How do you hold on to a surface whose hydrophobic patches are scattered among charged side chains and exposed backbone? That is the problem posed by this site on RuvA, a subunit of the Holliday junction branch migration complex, from a Tissierellia bacterium. Every structure and binding outcome we will discuss is predicted by computer, and none has been measured at the bench.

Here is the target: MISFVKGEVASIEVDHLVLDHQDLGYKIFLSAKDLGSVEIGETLRLFTETIVREDEISLYGFIDPKERMLFNRLRSVTSVGTKTALGILSVLSGNELIEMIVNENADLLVRVPGIGKKTAGRLILELKDPFLKEFGAVDVTTEEMSKESFGKDAELREALLSLGYSSAEITKLIKDLDFSLSIEELIRLSLSKLARW

And here is our starting minibinder, with 81 residues and three helices: HELSEEERDYVQRYYVIKYLLKHVNQLLKRLNATDDPERRRDLLRRMRRILDFVNRNIEPSMPILRVILDFFTEVVEEAEQ

A model of the two together, with the target as the first chain:
């Protein structure tokens, strides 16, 4: 029923925030990705979906309305509920999700927590044709996600990528590191060079 | 296949913390780009708030995120002197 809420972030928790709209606090469930991108005191406009059950009414929110639409598409698939749909959107961008479904990339879908081979197959089976119709000309730049990430080099790269450093920055830094050091020492040393000079 | 409630909570917590530490890194870049004492104080306050939340929610099974948290905490403490 509620299509959007605009207000000030009053609190942030692990799976939701409270948005203050004219002295009414709306508890809104968000993806981990969106929760990690907002701050207390920030004014937001959240596109919402109201979920009504016998014993509760819940409000789900999205910064990007495309992700609200994708959330609803995901929930339409058997065995995909609200938490699983948000979990998918916490790990994958909307474009990544569309790409994986359209290209039938079950192997990458099963890496999303809570998604097994059966659910990945159902997602592809049920969503591929609708996604092709709605997004069929999506120009996907094929970025190979590294499949072979093993050892300290791979752990270090993943940690630094997750913080927003570019692959080029990381590769340049790594050439001069002593990998006999522990992963903890490597991370701290890398951050000292990248973040502090 | 569905995760237990505890497993879903752990995964949600892991990704929230991961994204929050990325945000702290972005705030640190802004901190390093300004000499304005008022703006620096505001950025440090925002970083501290996030780091406190991360510290309350991080688990022993997240050792890499712990190292990153500890690094940023030290940076904020040094800058607050």

The binder's first helix spans the site, from target Val14 to Trp197. Its second lies by target Glu13, Glu39 and Ile40, and its third rests against the target helix carrying Ile187 and Leu191. Each design is made from, and compared with, the best one so far, which I call the template.

We begin with p.Arg13His + p.Arg46Glu, which ranks about level with the template. Binder Arg13 rests against target Val14, and binder Arg46 forms a salt bridge with target Glu39. Neither replacement keeps a steady contact, and the binder shifts, so both arginines seem dispensable here. We keep the template.

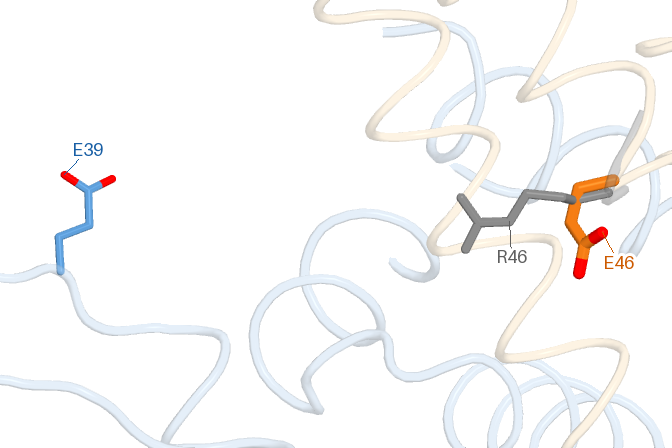
The change p.Arg46Glu is shown with the old side chain in gray, the new one in orange and target Glu39 in blue. In every panel, a dashed line is a polar contact in that particular model; the text follows the consensus of the predictions, so the two can differ.

Next, p.Phe53Glu + p.Ile68Val ranks worse. The binder's Phe53 ring lies on target Glu13 and Val14, and glutamate loses that packing, perhaps repelled by Glu13. Binder Val68 still meets target Leu163 and adds Leu191 as the pose moves. We cannot tell which change is responsible.

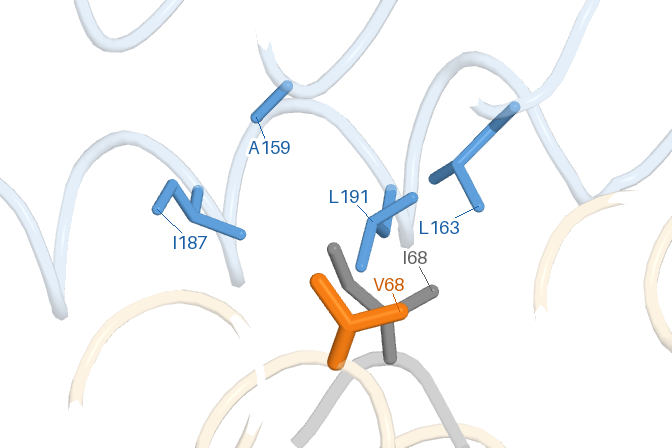
Here is p.Ile68Val among target Ala159, Leu163, Ile187 and Leu191.

With p.Phe53Tyr, the ranking is about unchanged. Tyrosine also lets go of target Glu13 and Val14, and the binder shifts again. Losing this packing is therefore unlikely to be the whole explanation for the previous result.

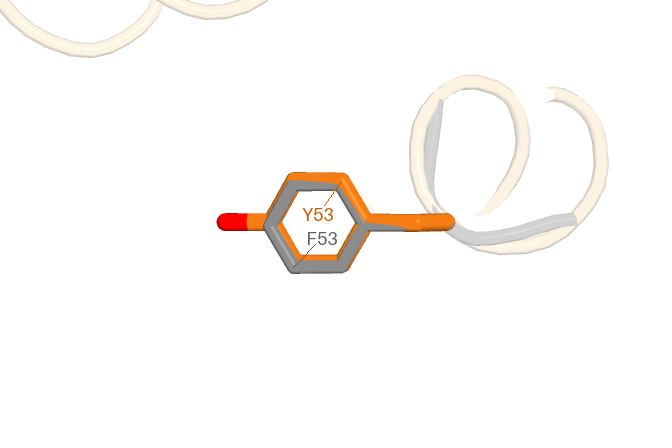
This is p.Phe53Tyr, with the old binder laid onto the new pose.

In the third helix, p.Val67Leu underperforms in silico. Valine sits against target Glu184 and Ile187, whereas leucine retains only Glu184. I infer that the longer side chain fits this spot less well, despite being more hydrophobic.

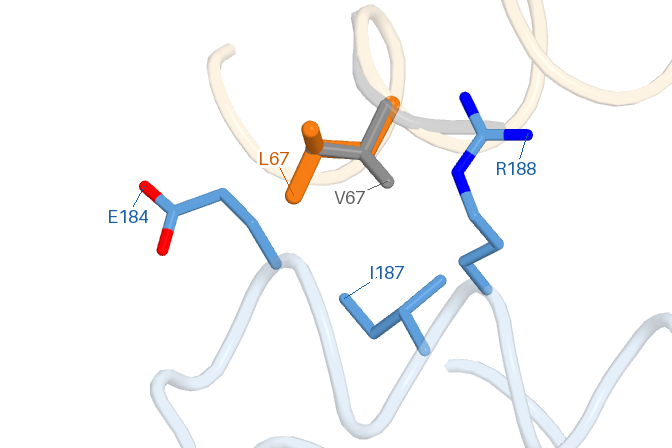
Target Glu184, Ile187 and Arg188 surround p.Val67Leu.

The calculation disfavors p.Arg49Leu + p.Phe71Tyr. Binder Arg49 touches target Ile40 and hydrogen-bonds to its backbone, and leucine does neither. Binder Tyr71 stays on target Leu191 and Ser192 and gains a hydrogen bond to the Leu191 backbone, but leaves Ala195, to which binder Asn32 also loses its bond. A new hydrogen bond need not pay for what is disturbed around it.

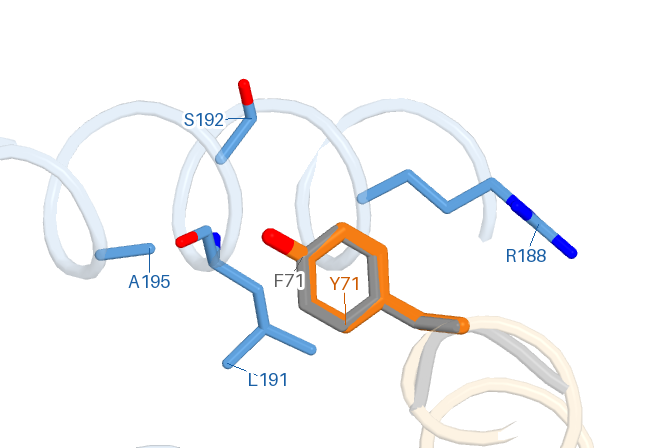
We see p.Phe71Tyr by target Arg188, Leu191, Ser192 and Ala195, with the old binder laid onto the new pose.

The change p.Arg13Lys scores on a par with the template. Lysine preserves the charge but gives up the contact with target Val14, again suggesting that this contact contributes little.

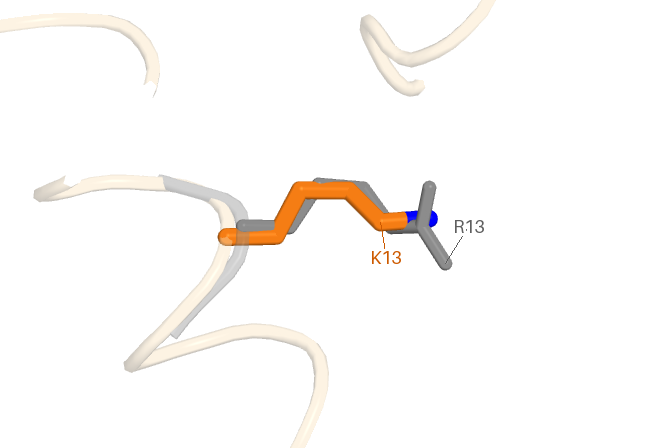
The old binder is superimposed on the new pose to show p.Arg13Lys.

For p.Arg49Ala, the calculation has no clear preference. Alanine loses both the hydrogen bond and the packing at target Ile40, and the binder moves. The contacts alone do not explain why this costs so little.

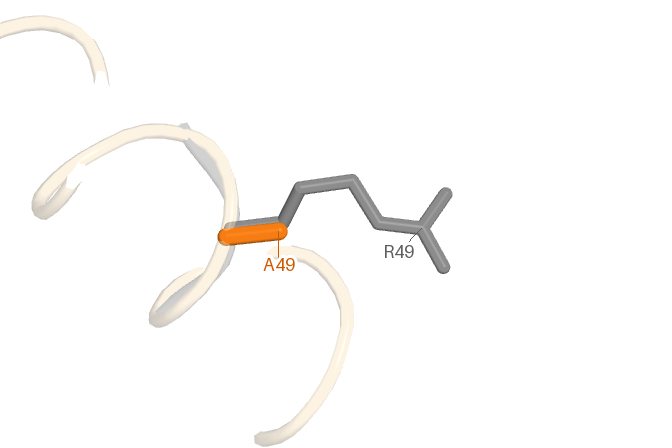
This view shows p.Arg49Ala, with the old binder overlaid on the new pose.

Now p.His1Tyr + p.Asn25Gln, which scores below the template. The binder's first residue only grazes the target in either form. Binder Asn25, however, hydrogen-bonds to target Tyr165 and the backbone of Leu163, while glutamine merely leans on Tyr165. Its extra methylene plausibly puts the amide out of register, although the changes are not separated here.

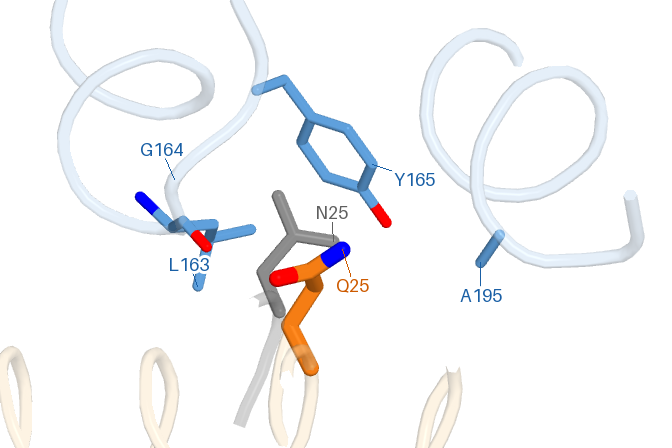
Here p.Asn25Gln appears with target Leu163, Gly164, Tyr165 and Ala195.

On its own, p.His1Asn ranks much the same as the template. Only a glancing contact with target Gly116 disappears. A tolerant terminus points toward Gln25 as the trouble in the previous design, without proving it.

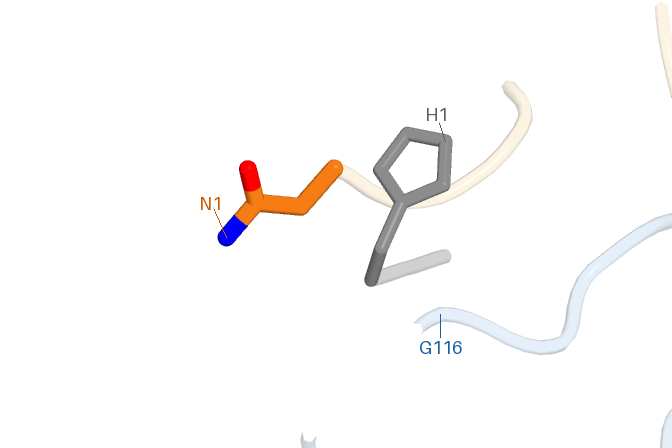
The change p.His1Asn is drawn beside target Gly116.

The design p.Lys22Ile + p.Val75Asp ranks worse. In the template, binder Lys22 lies against target Leu163, and binder Val75 just brushes target Arg196. The variant cannot be placed on the target with confidence, so we have no new contacts to interpret. Aspartate is a poor helix former, but that is only one possible cause.

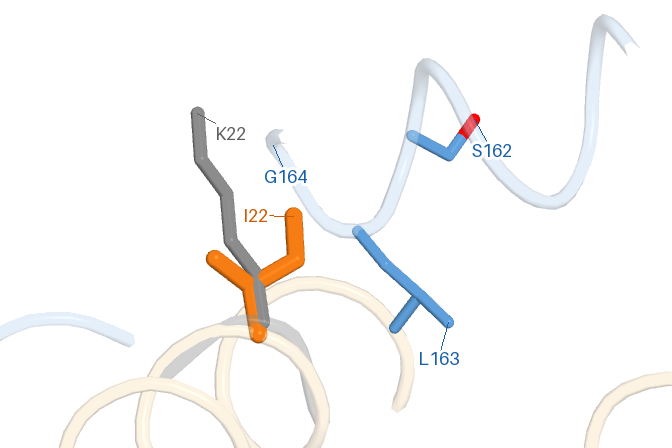
Target Ser162, Leu163 and Gly164 are shown around p.Lys22Ile.

The pair p.Gln12Tyr + p.Arg49Met underperforms in silico. Binder Gln12 hydrogen-bonds to the backbone of target Val14 and nestles against Val14, Asp15 and Ala32. Tyrosine keeps none of this, binder Met49 loses target Ile40, and the pose shifts. Since position 49 tolerates alanine, I suspect the bulky ring at 12, though it is never tested alone.

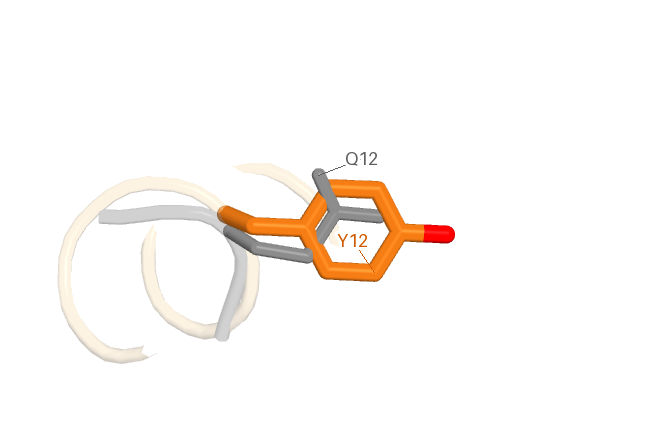
This is p.Gln12Tyr, with the old binder superimposed on the new pose.

With p.Pro63Arg, the design scores far above the template. Neither residue makes a steady target contact in this comparison, and binder Glu78 even loses its salt bridge to target Arg196, so the contacts do not explain the gain. Removing proline may alter the third helix, or a positive charge may suit the acidic target surface nearby. This design becomes the template, and Arg63 is carried forward.

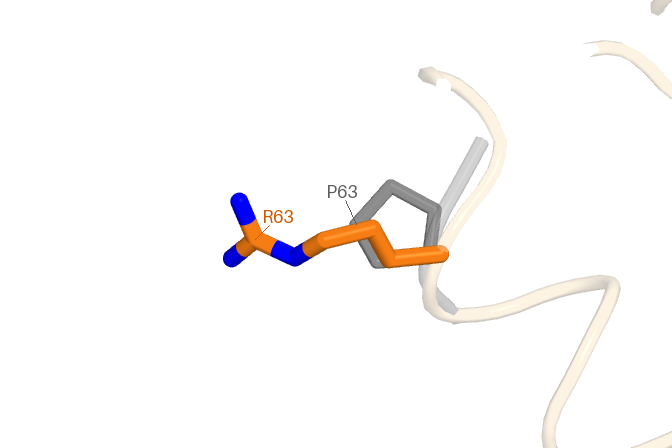
The change p.Pro63Arg is seen close up.

Against that template, p.His23Glu ranks far worse. Binder His23 touches and hydrogen-bonds to target Glu39. Glutamate holds no steady contact, and as the binder shifts, its Gln12 comes away from target Val14. The likely reason is that we have replaced a hydrogen-bonding partner with a carboxylate facing another carboxylate.

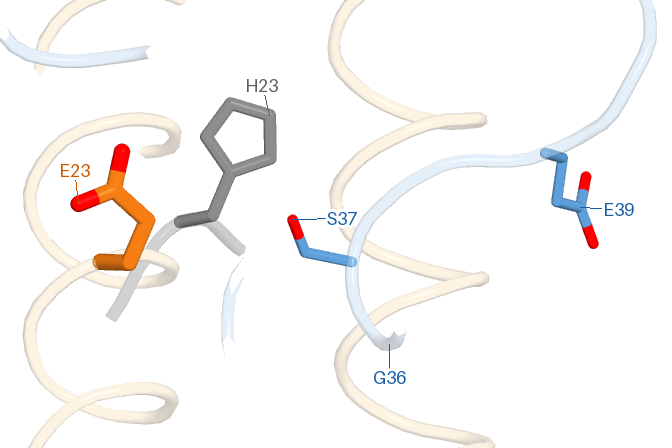
We see p.His23Glu with target Gly36, Ser37 and Glu39.

The combination p.Tyr19Leu + p.Ile68Thr is strongly disfavored by the calculation. Binder Tyr19 lies across target Ala32, Lys33 and Gly36 and hydrogen-bonds to the backbone of Ser90, while binder Ile68 covers target Leu163. No reliable pose emerges for the variant. Leucine lacks both ring and hydroxyl, and threonine brings polarity to a hydrophobic contact, so either could be responsible.

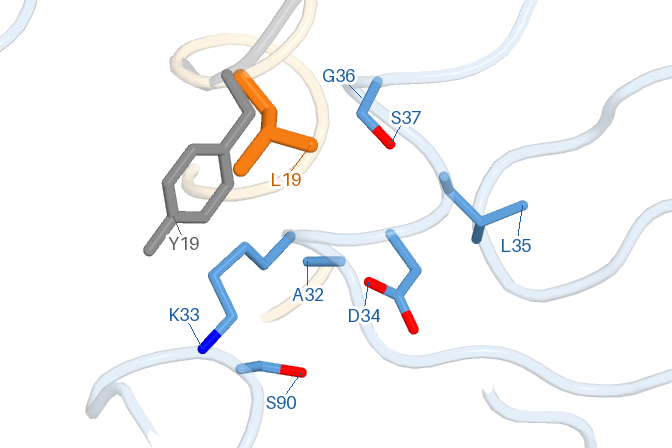
Laid onto the earlier design's pose, p.Tyr19Leu appears with target Ala32 through Ser37 and Ser90.

Then p.Tyr19Asp + p.Asn32Ala scores far below the template. The short, charged aspartate keeps none of the tyrosine's contacts, and the pose moves. At binder position 32, a hydrogen bond to the backbone of target Ala195 gives way to packing against Trp197. Both designs lacking Tyr19 fall heavily, which suggests that it matters, but each carries a second change.

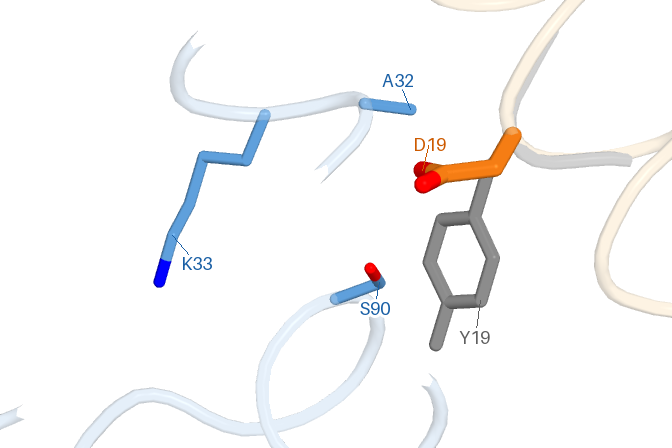
Target Ala32, Lys33 and Ser90 frame p.Tyr19Asp, with the old binder laid onto the new pose.

The change p.Val67Ala ranks worse. Binder Val67 in this template reaches target Glu184, Ile187 and Arg188, and alanine loses Arg188. New contacts elsewhere, including binder Ile64 with target Glu155 and binder Ile68 with target Leu191, apparently do not compensate. Recalling leucine, valine seems a better fit than either a larger or a smaller side chain.

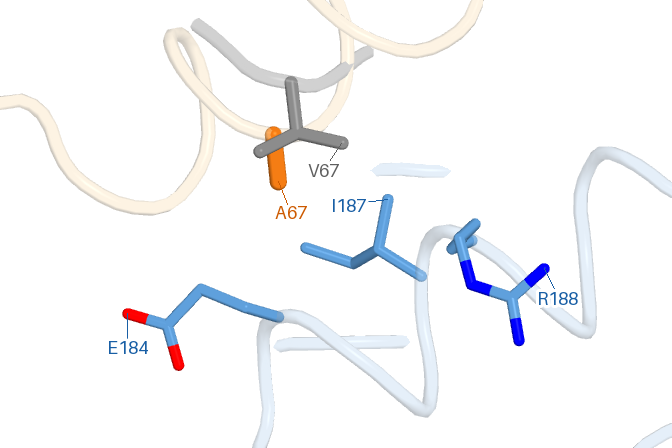
Here is p.Val67Ala beside target Glu184, Ile187 and Arg188.

The design p.Leu20Lys + p.Val67Ala outperforms the template in silico. Binder Leu20 simply rests on target Gly36, while lysine keeps that contact and hydrogen-bonds to the backbone of target Leu35 and Val38. Its hydrocarbon stem can pack much as leucine does, while its ammonium group plausibly satisfies exposed carbonyls at the end of a target helix. Binder Phe53 also gains target Ile12, and binder Ala67 again loses target Arg188. Because p.Val67Ala alone ranks worse on the same template, the credit goes to lysine. Both changes are carried forward.

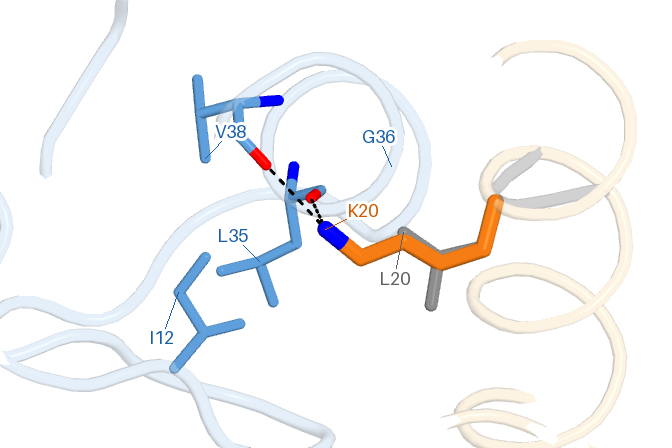
The change p.Leu20Lys is shown with target Ile12, Leu35, Gly36 and Val38.

Our best design overall is therefore p.Leu20Lys + p.Pro63Arg + p.Val67Ala, which ranks far better than the start. In its confidently predicted interface, binder Arg63 forms a salt bridge with target Glu184, a possible clue to its earlier benefit.

Here is its sequence: HELSEEERDYVQRYYVIKYKLKHVNQLLKRLNATDDPERRRDLLRRMRRILDFVNRNIEPSMRILRAILDFFTEVVEEAEQ

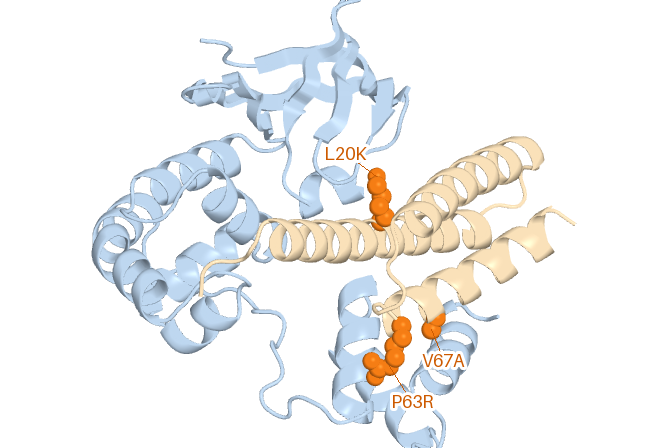
The whole final complex has the target in pale blue, the binder in pale orange and the side chains that differ from the start as orange spheres.

So what does this target want from a binder? The predictions favor a first helix that combines packing with well-placed hydrogen bonds: lysine at 20 for the target backbone at Leu35 and Val38, and histidine at 23 for target Glu39. Less directly, since the evidence comes from paired changes, they favor keeping the ring and hydroxyl of binder Tyr19 and the amides of Gln12 and Asn25.

On the third helix, they favor arginine over proline at 63, with binder Ile64, Ile68 and Phe71 providing the modelled hydrophobic contact around target Leu163, Ile187 and Leu191. At 67 they prefer valine in the single comparisons, although the best design carries alanine, and valine alongside Lys20 remains untested. Binder positions 1, 13, 46, 49 and 53 each tolerate at least one replacement. Above all, the predictions favor keeping an acid away from position 23 and avoiding designs that give up Tyr19.